The starting design is an antibody Fv, made of a VH and a VL chain, set against a YscE family protein of the type III secretion system needle from an unclassified Paraburkholderia.

Target sequence: MTNDKPSTVARLTDLLQALHRCQEVIQSGSLATDGAQKSSMLSRIDELAREAHSLWPQGTEDADPEFLEIMRVKQAIQNLVVNCRASLAS

Starting design: VH: EVQLVESGGGLIQPGGSLRLSCAASGLTFSRSFMSWVRQAPGKGLEWVSVIDYDGNTNYADSVKGRFTISRDNSKNTLYLQMNSLRAEDTAVYYCARGPVTPDSWGQGTLVTVSS VL: DIQMTQSPSSLSASVGDRVTITCQASQDIAFNVNWYQQKPGKAPKLLIYDADGLHTGVPSRFSGSGSGTDFTFTISSLQPEDIATYYCQQRFGPPYTFGQGTRLEIK

Structure prediction before any mutation:
């Protein structure tokens, strides 16, 4: 019987989806004049970024198919974090 | 054990061309991101170019249009074609694995561009 | 292009000292910083990946921290073999630029 833990890719993909939902709220304009809501959203983004960062694999690399997929999701997450932060600052 | 061995460096006049090679072993080359990094004598590290496992490439602005990175997965070999060489291209050129963890570096090959 | 500004350019410290080198990115790069050690005549060696990950086989006196734009590399107790030049590199996206380097000497 296999252990029913989600893979690193699956966990990172869930975090990416959560960040996309954050991006949708930001892009909707619903936060535009509410500093408390912007601050709360920024805290949420930081929390997701730190959680994703804690899931980075240690050590093994290039020969592992999961490693390459992890790297693709990692890049997408980090791009989205940066973009969300930039949008909130404007 | 990953080994990267650069070759093809030498003395060339400005405007000349050289092709550098990097023979790789101990890795799954076809699935590796590969980079060139250079270091002018007495200076710091300068990233030059990367090729990912899908064959997508990127270059430093200082070499765009003059240098071309490529790979031959059947030979486990990375290449850097350098055209229109200038004095400021004088450096030790390192082959390195990965944009994520360039944990494997070659010993470098010296390119000197001088009249 | 993302510029990496490293401080200081050089420093001198005694064996046993805590050494701190900083790197500032010209934009938010999340955790995408590596730190390298380079000894004269040798290729660079990875010490820290993704801001705070210790590379396999690297002594625990080396550490990294930071996120966003401000990153710190620390040697908790300087050893004689740590004489080298240290570089940060952003890994957020190409061009994957390096800091200008920090030359570390023992007093």
């Amino acid at each position: 019987m296999t252990n029913d833990k989600p893979s690193t890719v699956a966990r990172l993909t869930d975090l990416l989806q959560a960040l996309h939902r954050c991006q949708e709220v930001i892009q909707s304009g619903s936060l535009a004049t509410d500093g408390a809501q912007k601050s709360s959203m920024l805290s949420r983004i930081d929390e997701l970024a730190r959680e994703a960062h804690s899931l980075w694999p240690q050590g093994t690399e290039d020969a592992d198919p999961e490693f390459l997929e992890i790297m693709r999701v990692k890049q997408a997450i980090q791009n989205l974090v940066v973009n969300c932060r930039a949008s909130l600052a404007s | 054990e990953v080994q990267l061995v650069e070759s093809g460096g030498g003395l060339i006049q400005p405007g000349g061309s050289l092709r550098l090679s990097c023979a790789a072993s101990g890795l799954t080359f076809s699935r590796s991101f590969m980079s060139w990094v250079r270091q002018a004598p007495g200076k710091g590290l300068e990233w030059v170019s990367v090729i990912d496992y899908d064959g997508n490439t990127n270059y430093a602005d200082s070499v765009k249009g003059r240098f071309t990175i490529s790979r031959d997965n059947s030979k486990n070999t990375l290449y850097l074609q350098m055209n229109s060489l200038r004095a400021e291209d004088t450096a030790v050129y390192y082959c390195a694995r990965g944009p994520v963890t360039p944990d494997s570096w070659g010993q470098g090959t010296l390119v000197t561009v001088s009249s | 292009d993302i510029q990496m500004t490293q401080s200081p350019s050089s420093l001198s410290a005694s064996v046993g000292d805590r050494v701190t080198i900083t790197c500032q990115a010209s934009q938010d790069i999340a955790f995408n910083v590596n730190w390298y050690q380079q000894k004269p005549g040798k290729a660079p060696k990875l010490l820290i990946y993704d801001a705070d990950g210790l590379h396999t086989g690297v002594p625990s006196r080396f550490s990294g921290s930071g996120s966003g734009t401000d990153f710190t590399f620390t040697i908790s107790s300087l050893q004689p073999e740590d004489i080298a030049t240290y570089y940060c590199q952003q890994r957020f996206g190409p061009p994957y630029t390096f800091g200008q380097g920090t030359r570390l000497e023992i007093k």

Numbering runs sequentially along each chain, not by an antibody scheme. Binder residues are marked VH or VL, and all others belong to the target. Every structure and outcome here comes from computer prediction, not measurement.

The Fv sits across two target helices and the loop between them. VH covers the loop and the start of the following helix, with VH R97 forming a salt bridge to D62 and VH Y53 lying against L68 and R72. VL spans both helices: VL F31 rests on A49, R50 and H53, while VL F92 rests on Q78, N79 and V82. VL D50 and VL D28 pair with K74 and R85, respectively.

What happens with R to S at VH position 97 and F to L at VL position 31? The result is a predicted loss against the starting design, which is the running best. In CDR-H3, the short, neutral serine gives up the salt bridge to target D62 and finds no lasting partner. In CDR-L1, leucine still touches R50 and H53 but no longer A49. New packing elsewhere, including VH P99 on F67, does not compensate. Either change could be responsible, and neither is kept.

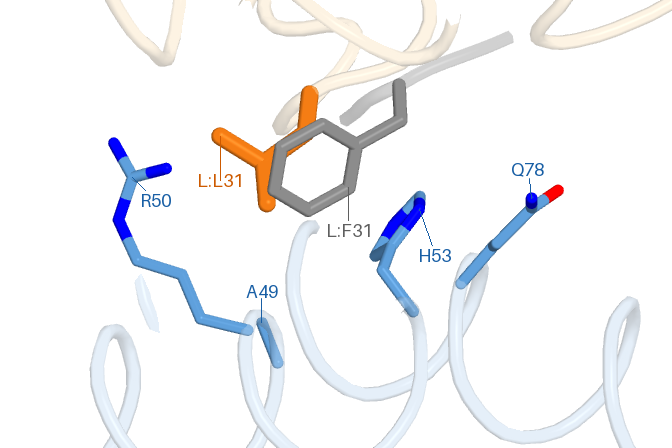
F to L at VL position 31 beside target A49, R50, H53 and Q78, with the old side chain gray, the new one orange and target residues blue. In every panel, a dashed line is a polar contact in that particular model; the text goes by what most predictions agree on, which may be fewer bonds.

How does R to L at VH position 97 fare with D to R at VL position 52? The modelled interface deteriorates sharply, and the Fv cannot be placed reliably. Leucine has no charge to offer target D62. In CDR-L2, the aspartate that hydrogen-bonded to H53 becomes a long cation near a helix already carrying R50. Both are plausible costs, and the pair is dropped.

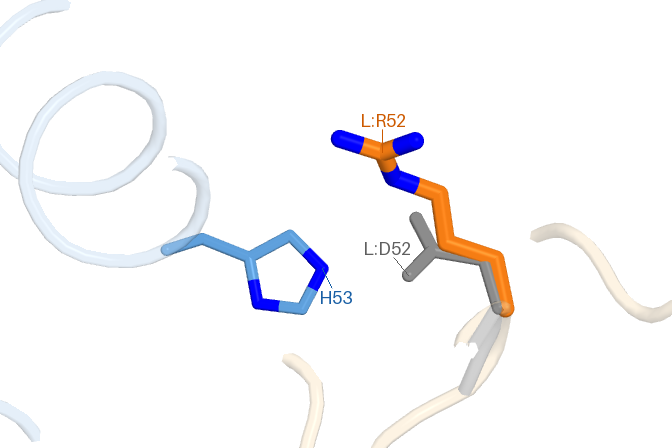
D to R at VL position 52 near target H53, laid onto the earlier design's pose.

What about R to H at VH position 97 and F to A at VL position 92? Predicted affinity falls, so the running best stands. Histidine still reaches target D62, but with a hydrogen bond and packing in place of the salt bridge. In CDR-L3, alanine only grazes Q75, where phenylalanine covered Q78, N79 and V82. The loss may reflect weaker charge pairing, the uncovered helix surface, or both.

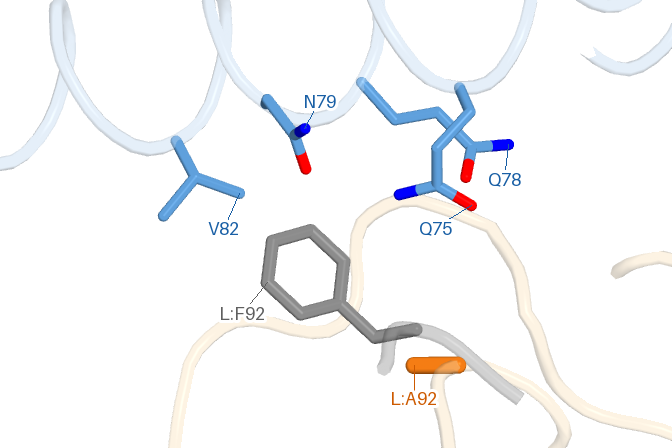
F to A at VL position 92, with target Q75, Q78, N79 and V82.

What follows from R to M at VH position 31 and Y to L at VL position 49? A large predicted loss follows, with no dependable binding mode. The CDR-H1 arginine hydrogen-bonded to the backbone of target A63 and lay against A63 and L68, and the framework tyrosine hydrogen-bonded to Q58. Neither new side chain can donate a hydrogen bond, which may loosen the hold on the target loop. Both are discarded.

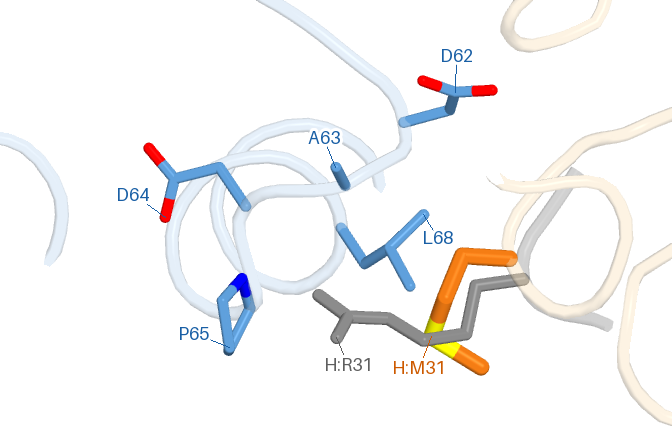
R to M at VH position 31, laid onto the earlier pose beside target D62 to P65 and L68.

Does T to K at VH position 28 matter? Predicted affinity is about the same. This CDR-H1 threonine rested on target A63, and lysine only brushes D62 and A63. It forms no salt bridge despite the nearby acid, perhaps because its flexible tip stays in solvent. The change is not kept.

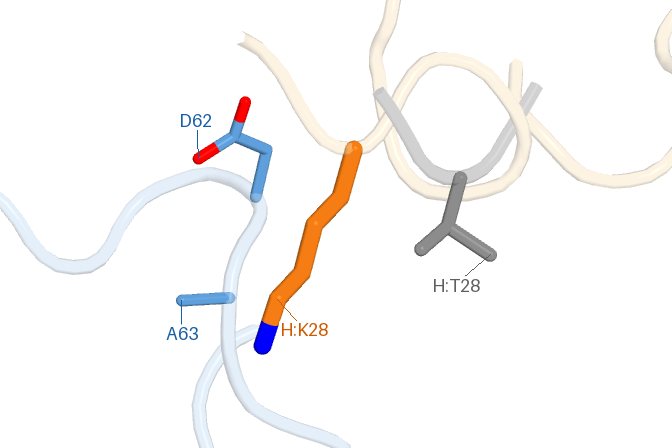
T to K at VH position 28, near target D62 and A63.

What does F to Q at VL position 31 do? The modelled interface deteriorates badly, and no trustworthy pose emerges. As a lone change, this shows that the position matters. Phenylalanine laid a flat ring against target A49, R50 and H53, and a flexible, polar glutamine probably cannot supply that broad surface. The running best keeps its ring.

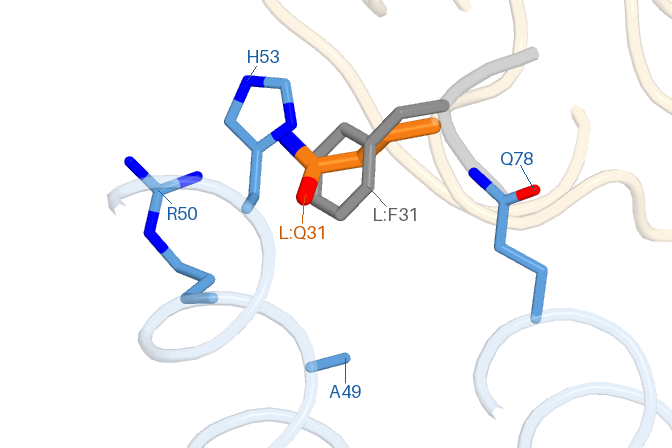
F to Q at VL position 31, with target A49, R50, H53 and Q78.

How do A to Q at VL position 30 and F to L at VL position 92 work together? They bring a large predicted loss and leave the Fv's placement uncertain. The CDR-L1 alanine sat against target Q78, where a longer side chain might be crowded. Leucine stays hydrophobic but offers less surface to Q78, N79 and V82 than phenylalanine did. Their effects cannot be separated, and neither goes forward.

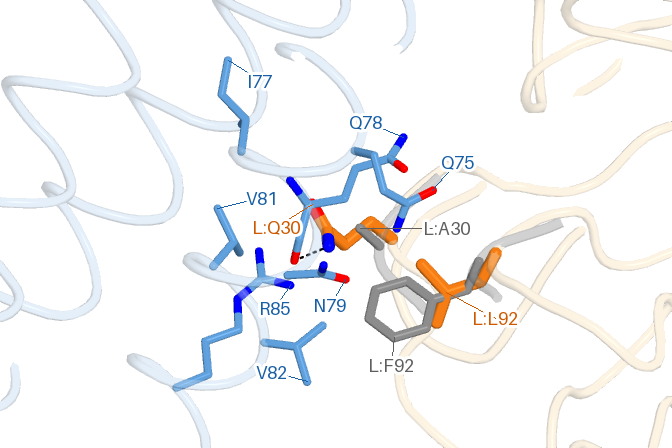
A to Q at VL position 30 and F to L at VL position 92, by target Q78, N79, V82 and R85.

And A to S at VL position 30 with D to Q at VL position 52? Predicted affinity falls steeply, with no convincing pose. Serine adds a hydroxyl where a methyl met target Q78. Glutamine can still hydrogen-bond, but it is longer than the aspartate that met H53 and lacks its charge. The old contacts do not readily explain so large a response to modest changes. Both are dropped.

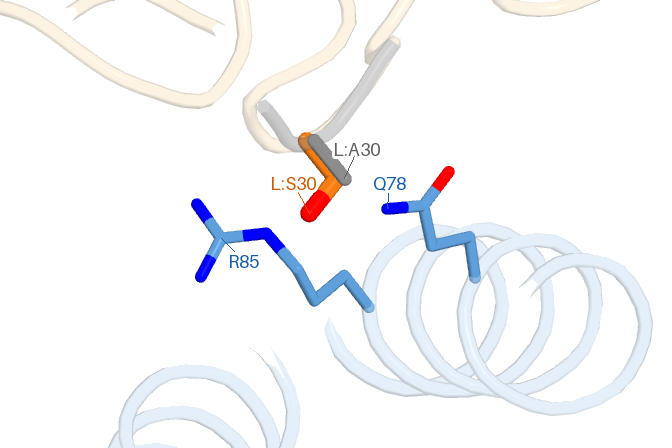
A to S at VL position 30, with target Q78 and R85.

What comes of R to K at VH position 31 and F to K at VL position 31? The predicted loss is large, and the complex has no settled arrangement. The VH change preserves positive charge by the acidic target loop. The VL change removes the ring and puts a cation near R50, making it the likelier cause, though this round cannot isolate it. The running best is unchanged.

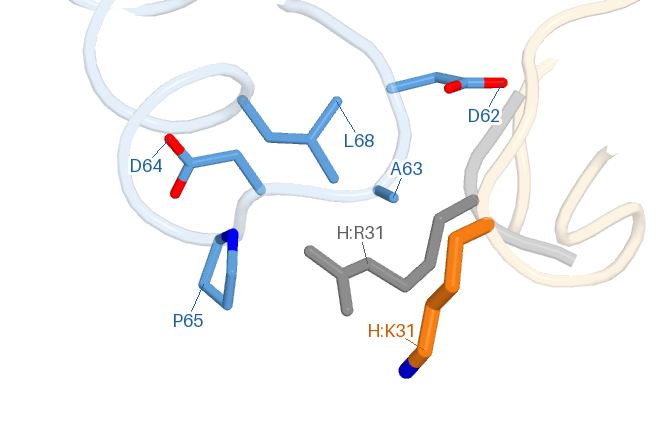
R to K at VH position 31, laid onto the earlier pose near target D62 to P65 and L68.

What if F to K at VL position 31 comes with F to W at VL position 92? The modelled interface deteriorates severely, leaving no reliable pose. Lysine again replaces the ring on target A49, R50 and H53. Tryptophan might be too bulky for the patch at Q78, N79 and V82, but it cannot be judged in this company. Neither change stays.

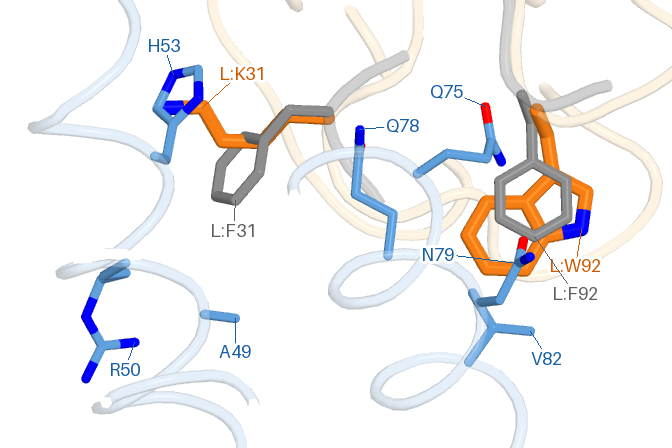
F to W at VL position 92 and F to K at VL position 31, laid onto the earlier pose by target R50, H53, Q78 and V82.

Where do F to L at VL position 31 and N to R at VL position 32 lead? They lead to a large predicted loss and are set aside. Leucine allowed a defined pose in the first round, but here none is dependable. That casts suspicion on arginine, which replaces a compact hydrogen-bond partner of target Q78 with a bulky cation near K74, although the two rounds also differ at VH position 97.

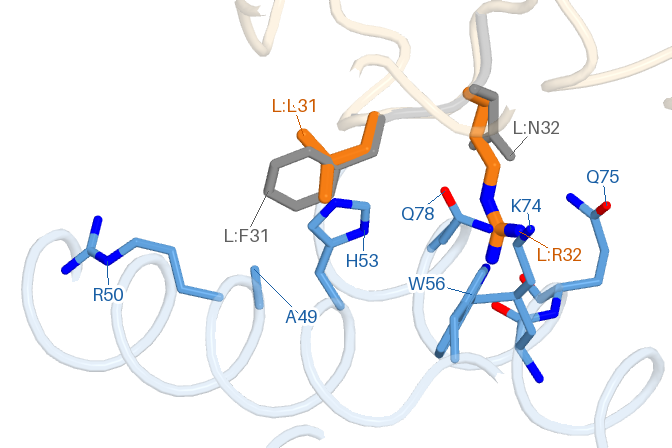
F to L at VL position 31 and N to R at VL position 32, laid onto the earlier pose by target R50, H53, K74 and Q78.

What is the effect of R to K at VL position 91? It gives a predicted gain and becomes the running best. The CDR-L3 arginine made only glancing contact with target Q75. Lysine sits near the like charge of K74, which would normally be unfavorable, while VL Y49 gains packing on Q58. These contacts do not clearly explain the gain, though shedding bulk may help.

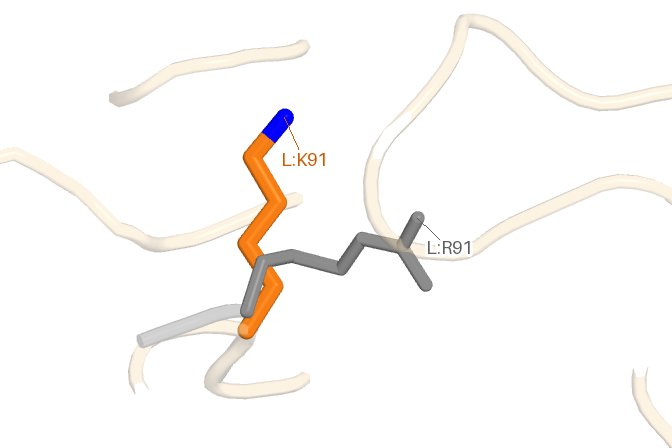
R to K at VL position 91, with no target residue close enough to be drawn.

How does the design respond to F to Y at VL position 31 and K to N at VL position 91? Predicted affinity rises, and both changes are carried forward. Tyrosine preserves the aromatic packing on target A49, R50 and H53. Asparagine makes no persistent target contact, but it removes the positive charge beside K74. VH T101 loses its packing on F67. Relief of repulsion is a reasonable reading, although the tyrosine may also contribute.

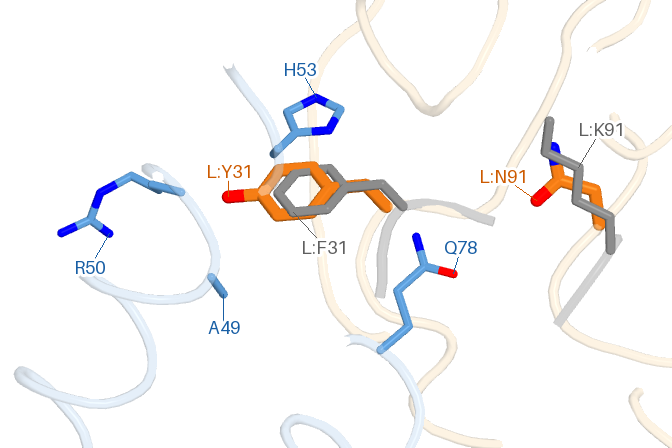
F to Y at VL position 31 and K to N at VL position 91, with target A49, R50, H53 and Q78.

What about P to R at VH position 102 and Y to T at VL position 31? The modelled interface deteriorates greatly, and the running best holds. In CDR-H3, arginine reaches target T60 where proline had no regular contact, but losing proline may alter the loop's shape. Threonine keeps H53 and hydrogen-bonds to Q78, yet leaves A49 and R50. VL N32 loses its bond to Q78, and VH Y53 shifts from F67 and M71 toward R72. The result fits a need for the ring without proving it the sole cause.

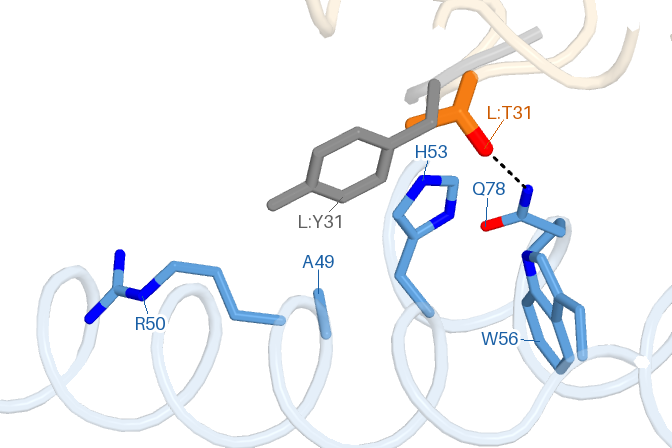
Y to T at VL position 31, with target A49, R50, H53, W56 and Q78.

What do N to S at VL position 32 and G to K at VL position 53 produce? The modelled interface improves, and this pair joins the running best. The smaller serine keeps the hydrogen bond to target Q78. In CDR-L2, glycine had no steady partner, whereas lysine lies against H53 and hydrogen-bonds to the backbone of H53 and W56. Its positive tip should suit the carbonyls exposed where that helix ends. VH T28 also gains a hydrogen bond to D62, and VH R97 one to the G59 backbone. Lysine is the more obvious contributor, but it is not tested alone.

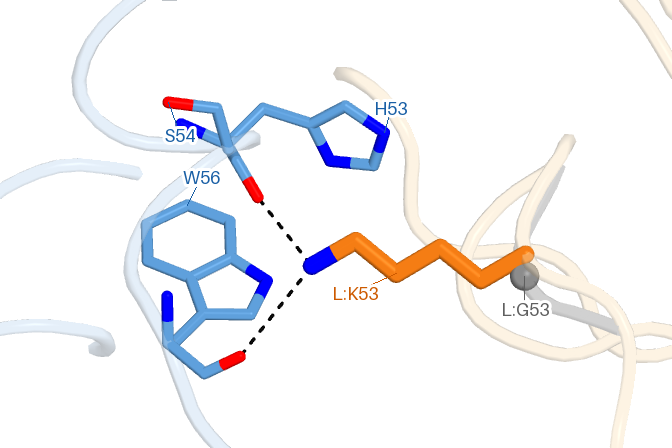
G to K at VL position 53, with target H53, S54 and W56.

How does R to K at VH position 31 do alongside G to N at VL position 93? There is no clear predicted gain or loss, so neither is adopted. In the running best, the arginine hydrogen-bonds to the backbone of target D62 and D64 and rests on L68. Lysine keeps the D62 bond and lies against D62, F67 and L68, apparently a fair trade. VL position 93, in CDR-L3, stays clear of lasting contact with either residue.

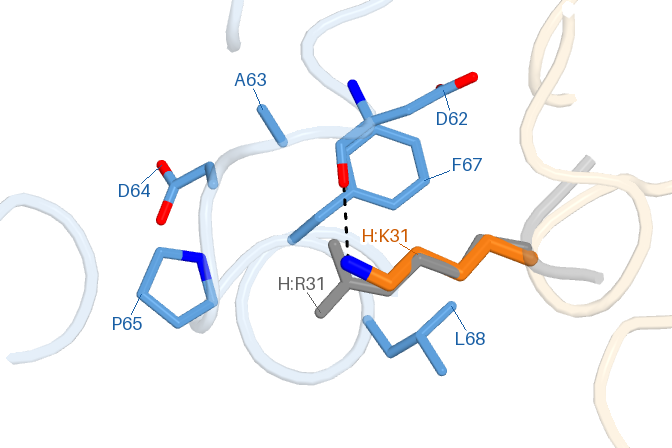
R to K at VH position 31, with target D62 to P65, F67 and L68.

And R to K at VH position 31 with H to Q at VL position 55? Predicted affinity holds about level, and the running best remains. Lysine retains only the packing on target L68, glutamine loses histidine's hydrogen bond to Q58, and VH R97 lets go of G59. These contacts appear dispensable here. The tolerance of lysine at VH position 31 also supports suspecting the VL change in the ninth round.

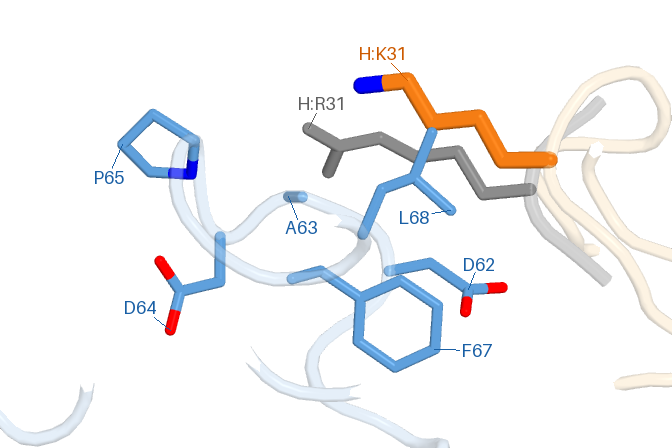
R to K at VH position 31, beside target D62, D64, F67 and L68.

The best design overall comes from the fifteenth round, with a confidently modelled interface and a large predicted gain over the start. VH is unchanged, while VL carries F to Y at position 31, N to S at position 32, G to K at position 53 and R to N at position 91.

Final design: VH: EVQLVESGGGLIQPGGSLRLSCAASGLTFSRSFMSWVRQAPGKGLEWVSVIDYDGNTNYADSVKGRFTISRDNSKNTLYLQMNSLRAEDTAVYYCARGPVTPDSWGQGTLVTVSS VL: DIQMTQSPSSLSASVGDRVTITCQASQDIAYSVNWYQQKPGKAPKLLIYDADKLHTGVPSRFSGSGSGTDFTFTISSLQPEDIATYYCQQNFGPPYTFGQGTRLEIK

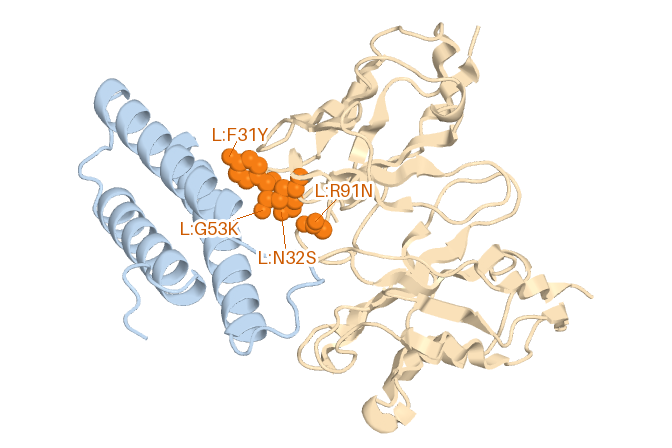
The whole final complex, with the target pale blue, the binder pale orange and side chains that differ from the start as orange spheres.

For this target, the predictions favor an aromatic ring at VL position 31 against A49, R50 and H53, the best-supported preference. They also favor phenylalanine at VL position 92 over Q78 and V82, and arginine at VH position 97 paired with D62, though these are only tested in combinations. The best model has a small polar side chain at VL position 32 for Q78, lysine at VL position 53 for the helix end, and a neutral residue at VL position 91. A long, positive side chain suits VH position 31, and aspartate is worth keeping at VL position 52 for H53. Untested but present in that model are VH Y53 on F67, L68 and M71, and the salt bridges from VH D54, VL D50 and VL D28 to R72, K74 and R85. The predictions argue against replacing the VL rings with non-aromatic side chains, giving up the charge pair with D62, or placing bulky cations near R50 and K74.